Target, gamma-L-glutamyl-butirosin B gamma-glutamyl cyclotransferase: MTAAELPFFVYGTLRPGEHNHARFLAGRTAGGGPARLPGAALHDGPGYPYAVRDPRGGEVVGELVHAAPGAYAGLLAVLDRLEDFHGPGHPRNLYERLVREVVRVRDGARVAAWVYVAAAGAVPGPRIPAGDWLSRGPVRGAPRTP

Starting antibody Fv: VH: QVQLQESGPGLVKPSETLSLTCTVSGFTLGPDELHWVRQAPGKGLEWLGVIDYDGKTVYNTPFTSRLTISVDTSKNQFSLKLSSVTAADTAVYYCARRYHRTTLHWGQGTLVTVSS VL: EIVLTQSPDFQSVTPKEKVTITCRASQSVYNALHWYQQKPDQSPKLLIKHTRILASGIPSRFSGSGSGTDFTLTINSLEAEDAATYYCQQYYNLPFTFGQGTKLEIK

Predicted complex (target, then binder):
């Protein structure tokens, strides 16, 4: 191990109980739990949300997910592809992958985690007031693609 | 590289069922969704429906009574059936693949002519 | 269903000129709009994703702008190979919908 492995903070379609959790995370993770990302607001998108910097005290509801032993590099690669992340500051990025401190709900601990946030070029949709993808309002139209 | 190939009969008689297959080849990571889009000669693009790898489907409203999209994951093969066809269903039919949050990758398309 | 209306339907243009194509949505699609180029007997080719992000391998003379309901594709210095039909597509809601197309021809 050449560098510390970080958990991932997931707040959208990868959360436990969401369609993509089982498909992308099952077999690759070992533990985690509810967490909050302070200093961010959650915004709607085309079937998936954007976390957007909100220094005025917004908060995003999510989960910490730890890679299973031996699975870290593979999980990182899978999530970067899923989020269409091409490296820091890349002009084709939809999301940026950053290290942020999140607050673990169980004990209030501050935990450094990877977070995928809206890239500078993204144009997020309306704010989701509760900061929680699972509590957003009524579905608009037919189900969107994952 | 991922490649998509549509196949099926080029000619279908009116009132019969149009049946197409899209075969997906190449390396993929995780689940895909497959869309069907058609284009009548000289006309624009019309989205027909989508199926994800779990078999969940969404159809465009005009086609809900006539369209069936299915998947055979063991063969990486997707199927489209459109019943009770008329000349208005003459078009180039495309399958298009989308890995989660990415853009559509299109097949070459196959022309289906509905004629006696 | 979200209707996309492109303008113009057809344009005959001189090489090296700037070309602007518009797409108007019947309701907001935020940034969930793509632009495609289609040449005769070919499948659509992605030019611009998410309103303004240039797709891989696409020349920098292409650009996209807009948000909400009004979107623009710009070709800053038209080249002969840009003769094609151009479509906008929204992916905000199902059904996905396309604009009716804009055909560009070279004088």
């Amino acid at each position: 191990m050449t560098a510390a492995e970080l958990p991932f903070f997931v707040y959208g379609t990868l959360r436990p109980g969401e369609h993509n959790h089982a498909r992308f995370l099952a077999g690759r993770t070992a533990g985690g739990g509810p967490a909050r990302l302070p200093g961010a607001a959650l915004h709607d998108g085309p079937g998936y949300p954007y976390a957007v910097r909100d220094p005025r005290g917004g908060e995003v509801v999510g989960e910490l997910v730890h890679a299973a032993p031996g699975a870290y590099a593979g999980l990182l690669a899978v999530l970067d592809r899923l989020e269409d992340f091409h490296g820091p500051g890349h002009p084709r990025n939809l999301y940026e992958r950053l290290v942020r401190e999140v607050v673990r709900v169980r004990d209030g601990a501050r935990v450094a985690a990877w977070v995928y946030v809206a890239a500078a070029g993204a144009v997020p949709g309306p704010r989701i007031p509760a900061g929680d993808w699972l509590s957003r309002g009524p579905v608009r139209g037919a189900p969107r693609t994952p | 590289q991922v490649q998509l190939q549509e196949s099926g009969p080029g000619l279908v008689k009116p009132s019969e069922t149009l049946s197409l297959t899209c075969t997906v080849s190449g390396f993929t990571l995780g689940p895909d969704e497959l869309h069907w889009v058609r284009q009548a000669p000289g006309k624009g693009l019309e989205w027909l429906g989508v199926i994800d790898y779990d078999g969940k489907t969404v159809y465009n409203t005009p086609f809900t009574s006539r369209l069936t999209i299915s998947v055979d994951t063991s063969k990486n093969q997707f199927s489209l059936k459109l019943s009770s066809v008329t000349a208005a269903d003459t078009a180039v039919y495309y399958c298009a693949r989308r890995y989660h949050r990415t853009t559509l990758h299109w097949g070459q398309g196959t022309l289906v002519t509905v004629s006696s | 269903e979200i209707v996309l209306t492109q303008s113009p339907d057809f344009q005959s243009v001189t090489p090296k000129e700037k070309v602007t194509i518009t797409c108007r949505a019947s309701q907001s699609v935020y940034n969930a709009l793509h632009w495609y180029q289609q040449k005769p007997d070919q499948s659509p080719k992605l030019l611009i994703k998410h309103t303004r992000i240039l797709a891989s391998g696409i020349p920098s003379r292409f650009s996209g702008s807009g948000s909400g309901t009004d979107f623009t594709l710009t070709i800053n210095s038209l080249e002969a190979e840009d003769a094609a039909t151009y479509y906008c597509q929204q992916y905000y809601n199902l059904p996905f919908t396309f604009g009716q197309g804009t055909k560009l021809e070279i004088k």

The site combines helical residues with several loops. The heavy chain covers target Arg23, Phe24 and Leu82 on the helical side, and heavy-chain Arg101 forms a salt bridge with target Glu83. The light chain gathers around target Pro46, reaches the loop carrying Val123, Gly125 and Pro126, and pairs its own Lys49 with target Asp84.

Numbering runs sequentially along each chain rather than following an antibody scheme. Each design is made from the best so far, the incumbent, and compared with it. All structures and changes in binding here are computed, not measured.

## Design 1

Heavy-chain p.His35Ser, in CDR-H1, ranks worse than the starting design. The histidine has no consistent target contact, yet with serine the model cannot place the antibody reliably. The larger side chain may support the binding loops from beneath, though the contacts do not establish this.

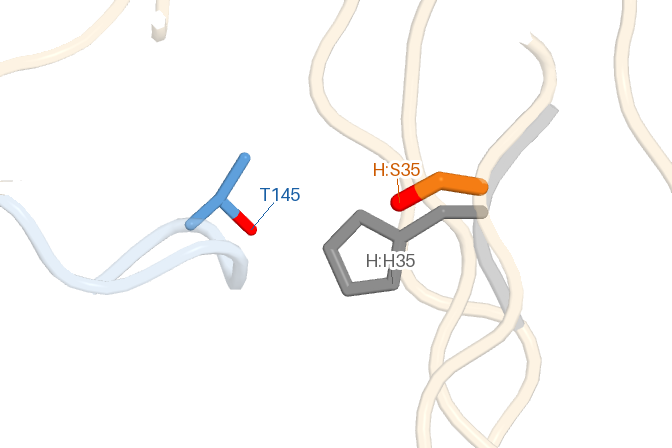
Heavy-chain p.His35Ser near target Thr145, with the old side chain gray, the new one orange and target residues blue. These views use one predicted model apiece and draw its polar contacts as dashes; the discussion ignores those that don't recur across predictions.

## Design 2

Heavy-chain p.Arg98Asn, in CDR-H3, is predicted to destabilize the complex. Arginine only grazes target Tyr48 and Thr145, but the shorter, neutral asparagine leaves no dependable binding geometry. Length or charge may matter here more than those faint contacts suggest.

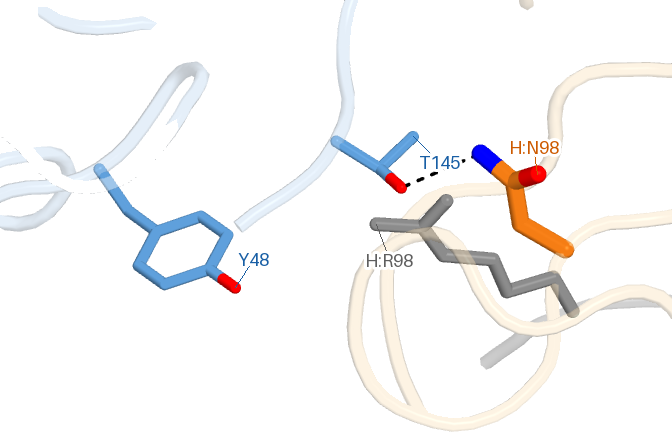
Heavy-chain p.Arg98Asn with target Tyr48 and Thr145.

## Design 3

With heavy-chain p.Asp54Trp, in CDR-H2, predicted affinity is lower. Aspartate sits at the fringe of the interface, brushing target His19, and the tryptophan variant has no trustworthy pose. A bulky indole may be hard to accommodate in place of this small, charged group.

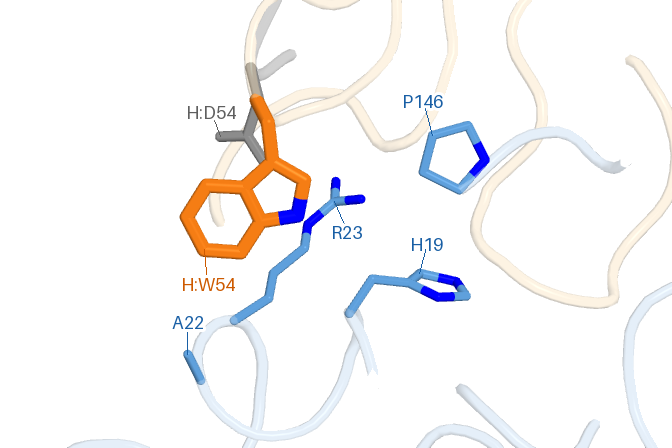
Heavy-chain p.Asp54Trp with target His19, Ala22, Arg23 and Pro146.

## Design 4

Heavy-chain p.Leu29Asp + heavy-chain p.Asp52Leu + light-chain p.Lys49Glu is less likely to bind, by the model. Beforehand, the CDR-H1 leucine has no regular target partner, the CDR-H2 aspartate skims target His19, and the framework lysine forms a salt bridge with target Asp84.

The variant cannot be positioned with confidence. Glutamate could repel target Asp84, but the three mutations cannot be separated. The starting design remains the incumbent.

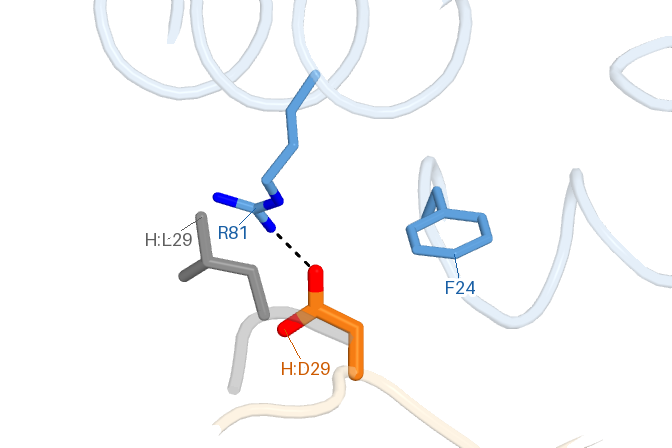
Heavy-chain p.Leu29Asp with target Phe24 and Arg81.

## Design 5

Light-chain p.Tyr92Trp, in CDR-L3, ranks far better and becomes the incumbent. Tyrosine rests on target Pro46 alone. Tryptophan spreads over target Gly45, Pro46, Gly125 and Pro126, while its backbone hydrogen-bonds to target Arg140.

Glycine leaves the backbone exposed and proline offers a nonpolar ring, so a broad indole plausibly suits this surface and bridges the two loops. The antibody also shifts, and light-chain Leu94 loses its packing against target Arg144. Subsequent comparisons start from this new arrangement.

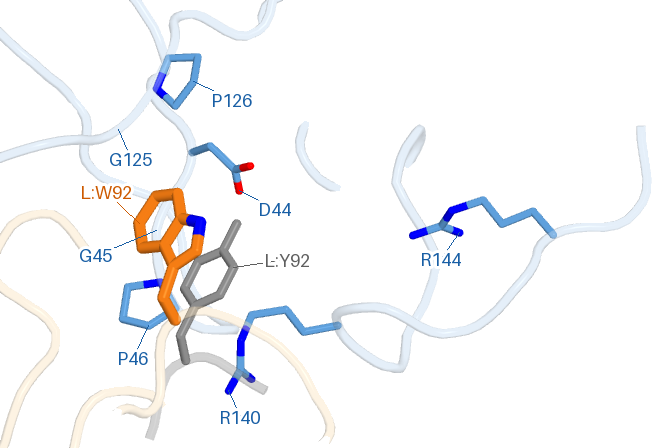
Light-chain p.Tyr92Trp with target Gly45, Pro46, Gly125, Pro126 and Arg140.

## Design 6

Heavy-chain p.Asp32Tyr + light-chain p.Ser56Gly + light-chain p.Leu94Tyr ranks about the same and is not kept. In CDR-H1, tyrosine gives up the aspartate's hydrogen bond to target Asn20 and salt bridge with Arg23. The CDR-L2 position grazes target Arg92 either way, while the CDR-L3 tyrosine trades a faint touch on target Arg140 for packing against Pro143.

The pose moves, and heavy-chain Asp54 takes over pairing with target Arg23, which may offset the lost bridge.

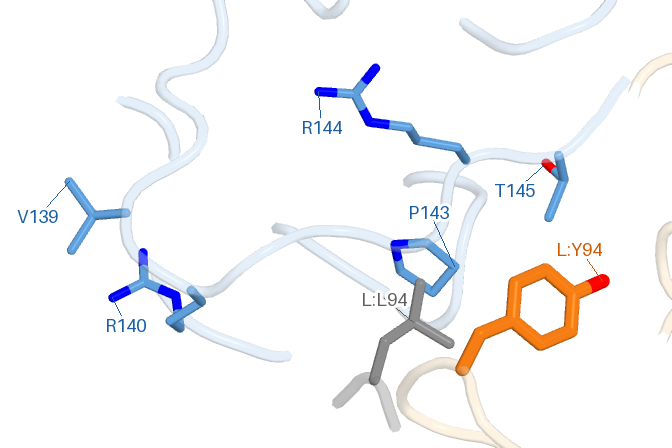
Light-chain p.Leu94Tyr with target Arg140, Pro143 and neighboring residues.

## Design 7

Heavy-chain p.Gly30Asp + heavy-chain p.Lys56Tyr + light-chain p.Asn93Trp is expected to hurt. The CDR-H1 glycine's backbone hydrogen bond to target Arg23 fades to a slight contact with aspartate. Neither CDR-H2 residue engages the target, and the CDR-L3 tryptophan loses the asparagine's light touch on target Arg140.

In the shifted pose, heavy-chain His100 leaves target Leu82, although new contacts form elsewhere. Glycine's backbone freedom may matter, but its replacement is not tested alone.

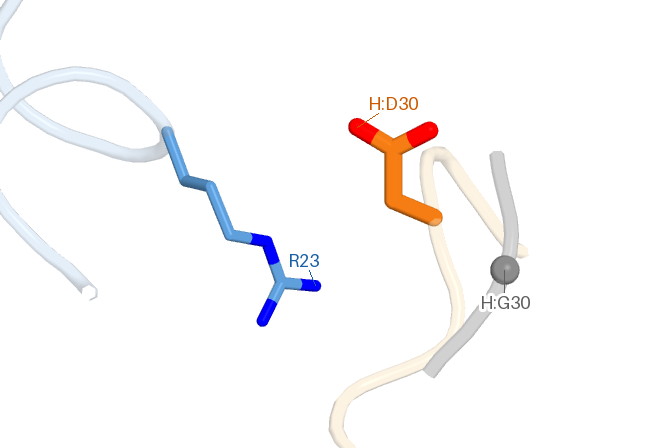
Heavy-chain p.Gly30Asp with target Arg23, the old binder overlaid on the new pose.

## Design 8

Light-chain p.Phe96Gln, in CDR-L3, leaves predicted affinity essentially unchanged. Phenylalanine has no lasting target contact, and glutamine only just reaches target Gly141. An aromatic ring appears dispensable here, and the incumbent stays.

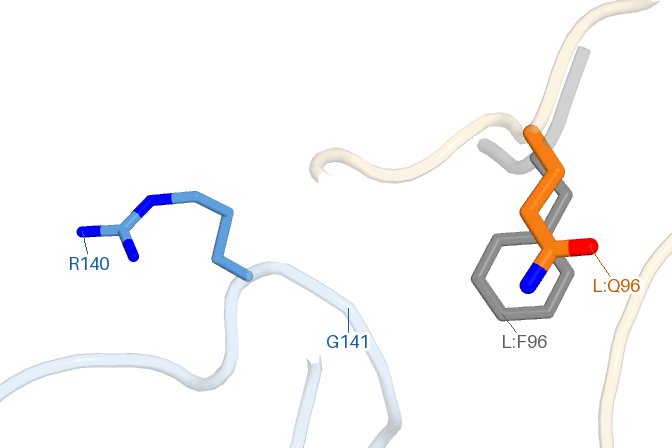
Light-chain p.Phe96Gln with target Arg140 and Gly141.

## Design 9

Light-chain p.Leu94Tyr, now alone, ranks level with the incumbent and is not adopted. Where leucine brushes target Arg140, tyrosine lies against target Gly141 and Ala142. The added packing brings no clear benefit, perhaps because holding this loop in place costs about as much as the contact returns.

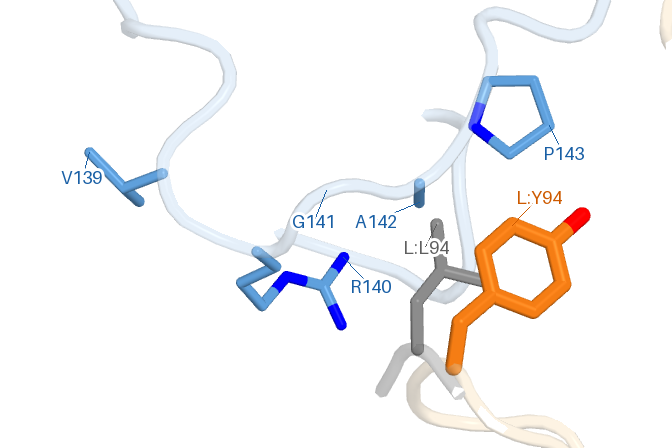
Light-chain p.Leu94Tyr with the target loop from Val139 to Pro143.

## Design 10

Heavy-chain p.Tyr53Met, in CDR-H2, is expected neither to help nor to hurt. Tyrosine packs against target His19, whereas methionine hardly meets it. That ring contact seems to contribute little in this incumbent, which keeps its tyrosine.

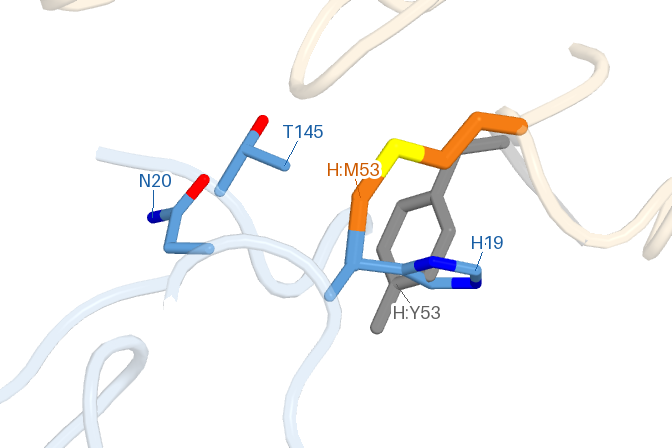
Heavy-chain p.Tyr53Met with target His19, Asn20 and Thr145, the old binder overlaid on the new pose.

## Design 11

For heavy-chain p.Tyr53Met + heavy-chain p.Val58Thr + light-chain p.Phe96Trp, the ranking is about the same, so the incumbent stands. Methionine loses the contact with target His19. Also in CDR-H2, valine's packing on target Ala142 and Pro143 loosens to glancing contacts with threonine. Neither light-chain aromatic holds the target.

Elsewhere, heavy-chain Arg101 gains packing on target Leu94 as heavy-chain His100 loses it on target Leu82. These changes may be minor or may cancel.

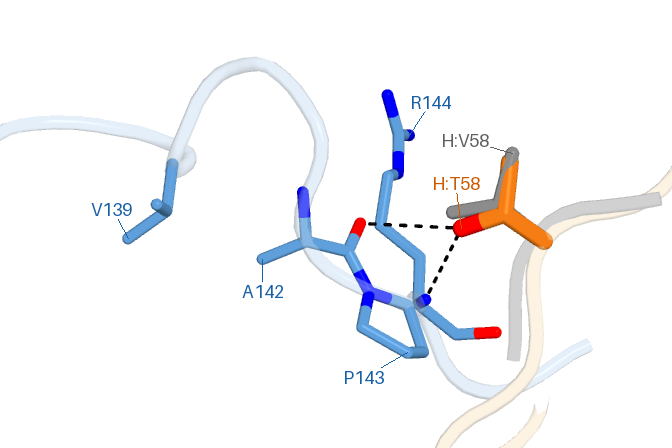
Heavy-chain p.Val58Thr with target Val139, Ala142, Pro143 and Arg144.

## Design 12

Heavy-chain p.Asp52Phe, in CDR-H2, is about as likely to bind as the incumbent, by the model, and is set aside. Neither residue makes a persistent target contact in this pose, which may be why such a large change in chemistry is tolerated.

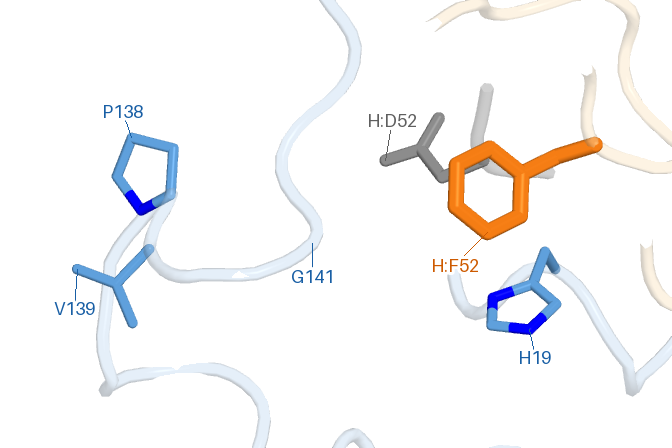
Heavy-chain p.Asp52Phe with target His19, Pro138, Val139 and Gly141.

## Design 13

Heavy-chain p.Arg101Lys + light-chain p.Leu94Tyr + light-chain p.Phe96Trp is predicted to stabilize the complex, and all three mutations carry forward. In CDR-H3, lysine preserves arginine's salt bridge with target Glu83 and packing on Tyr48 and Tyr95. It drops hydrogen bonds to the target backbone at Pro49 and Leu82, but adds one to target Tyr95 and packs against target Leu94.

Light-chain Tyr94 now lies on target Val139 and Gly141, with a backbone-to-backbone hydrogen bond to Arg140. Light-chain Trp96 has no steady partner on the target. As the pose shifts, light-chain His50 gains a hydrogen bond to target Tyr50, while heavy-chain Arg97 comes close to the like-charged target Arg23.

Both light-chain mutations appear earlier in neutral designs. That hints at the lysine or a cooperative effect, but no design isolates the cause.

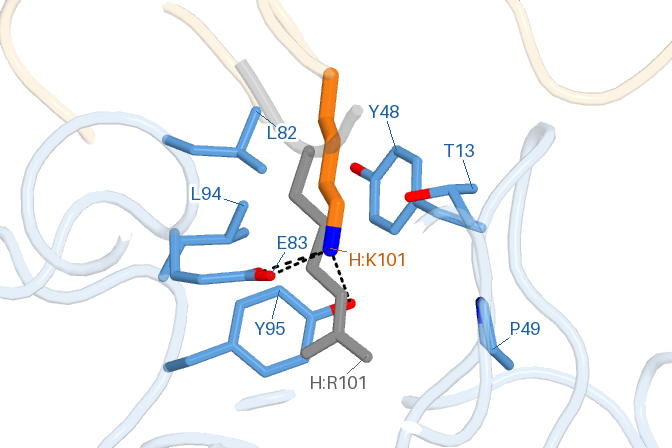
Heavy-chain p.Arg101Lys with target Tyr48, Pro49, Leu82, Glu83, Leu94 and Tyr95.

## Design 14

Heavy-chain p.Thr102Arg, in CDR-H3, ranks worse and is dropped. Arginine retains threonine's packing on target Leu94 and adds a salt bridge with target Asp84. However, hydrogen bonds from heavy-chain Lys101 to target Tyr95 and from light-chain Tyr91 to target Tyr48 disappear, as does light-chain Ile53's packing on target Leu94. The long side chain probably disturbs its neighbors more than the new charge pair repays.

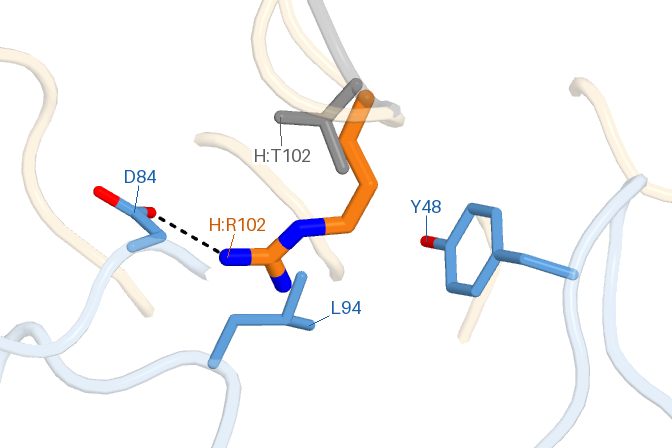
Heavy-chain p.Thr102Arg with target Tyr48, Asp84 and Leu94.

## Design 15

With heavy-chain p.His100Phe, in CDR-H3, predicted affinity is higher, giving a new incumbent. Histidine by now only skims target Arg81. Phenylalanine nestles among target Leu14, Asn20, Phe24, Leu82 and Glu83, where the leucines and aromatic ring likely favor a nonpolar partner over a polar imidazole.

Heavy-chain Tyr99 also gains packing on target Phe24, and heavy-chain Tyr53 a hydrogen bond to target Arg136, while light-chain Tyr30 releases target Pro126.

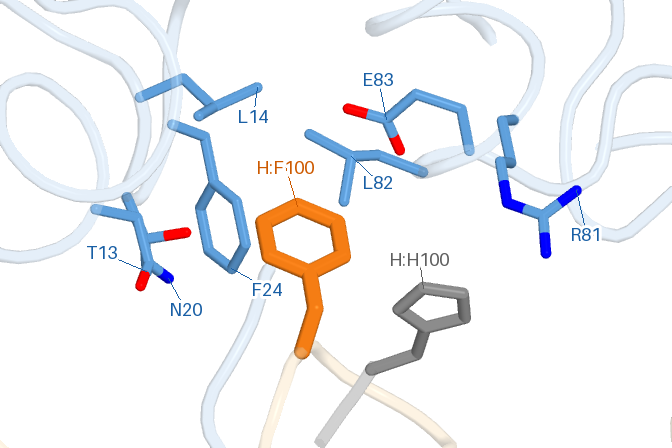
Heavy-chain p.His100Phe with target Leu14, Asn20, Phe24, Arg81, Leu82 and Glu83.

## Design 16

Heavy-chain p.Tyr53Met + p.Arg98Lys + p.Phe100Met is predicted to destabilize the complex and is not kept. Heavy-chain Met53 loses tyrosine's packing on target His19 and hydrogen bond to Arg136. Heavy-chain Lys98 merely grazes target Pro46, whose backbone the arginine hydrogen-bonds. Heavy-chain Met100 contacts target Phe24, Arg81 and Leu82 but no longer packs on Leu14, Asn20 or Glu83.

Heavy-chain Tyr99 also loses its hold on target Arg23 and Phe24. Each mutation sheds interactions, so none can be blamed alone.

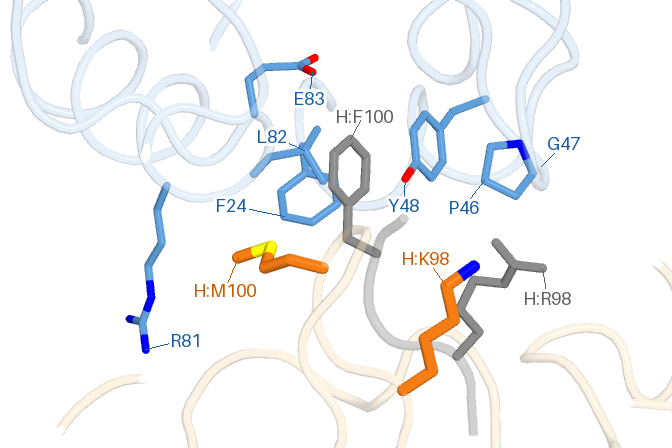
Heavy-chain p.Phe100Met + p.Arg98Lys with target Phe24, Pro46, Tyr48, Arg81, Leu82 and Glu83.

## Design 17

Heavy-chain p.Tyr99Phe, in CDR-H3, is expected to hurt, and tyrosine stays. Tyrosine rests on target Phe24 and hydrogen-bonds through its backbone to target Arg23. Phenylalanine instead lies against target Arg81 and Leu82 in a shifted pose. Hydrogen bonds from heavy-chain Tyr53 to target Arg136 and from heavy-chain Arg98 to target Pro46 are lost, despite some new packing elsewhere.

The hydroxyl may help select the incumbent's orientation, but the contacts do not show how.

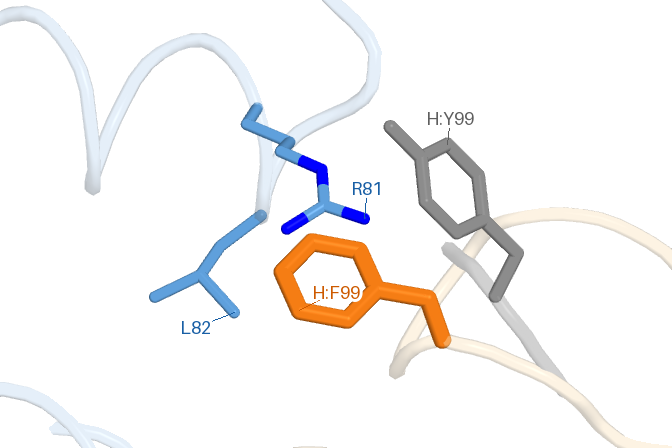
Heavy-chain p.Tyr99Phe with target Arg81 and Leu82, the old binder overlaid on the new pose.

## What the predictions favor

Design 15 is the best overall: VH: QVQLQESGPGLVKPSETLSLTCTVSGFTLGPDELHWVRQAPGKGLEWLGVIDYDGKTVYNTPFTSRLTISVDTSKNQFSLKLSSVTAADTAVYYCARRYFKTTLHWGQGTLVTVSS VL: EIVLTQSPDFQSVTPKEKVTITCRASQSVYNALHWYQQKPDQSPKLLIKHTRILASGIPSRFSGSGSGTDFTLTINSLEAEDAATYYCQQYWNYPWTFGQGTKLEIK

It carries heavy-chain p.His100Phe + p.Arg101Lys and light-chain p.Tyr92Trp + p.Leu94Tyr + p.Phe96Trp. It ranks far better than the start, and its interface is predicted with confidence.

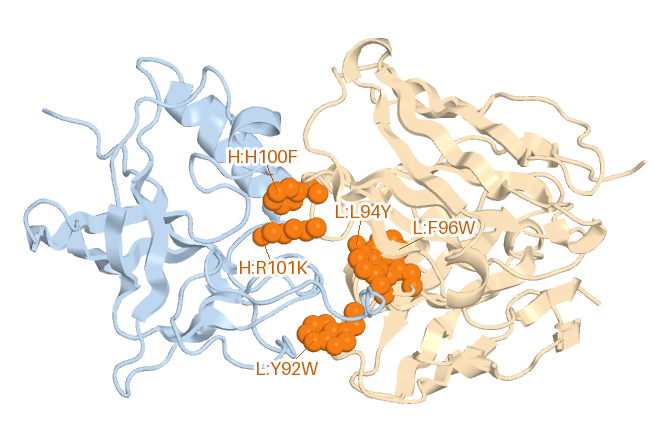
The whole final complex, with the target pale blue, the binder pale orange and side chains that differ from the start as orange spheres.

The predictions favor two aromatic anchors, each supported by a single mutation. Light-chain Trp92 spans the target's glycine and proline surface around Pro46 and Pro126. Heavy-chain Phe100 fits the largely nonpolar patch formed by target Leu14, Phe24 and Leu82.

Around these anchors, the favored interface pairs opposite charges: heavy-chain Lys101 with target Glu83, light-chain Lys49 with target Asp84, and heavy-chain Asp32 with target Arg23, although the last appears replaceable. It keeps heavy-chain Arg98 to bond with the backbone of target Pro46, heavy-chain Tyr99 beside target Phe24, and a compact heavy-chain Thr102 against target Leu94. Heavy-chain positions 52 and 53 and light-chain positions 94 and 96 tolerate the single mutations tried, without gaining from them.

The predictions disfavor serine at heavy-chain 35, tryptophan at heavy-chain 54 and asparagine at heavy-chain 98, so sparse contact does not make a position free to change. They also argue against removing the hydroxyl of heavy-chain Tyr99, or adding a salt bridge at heavy-chain 102 at the expense of the neighboring hydrogen bonds.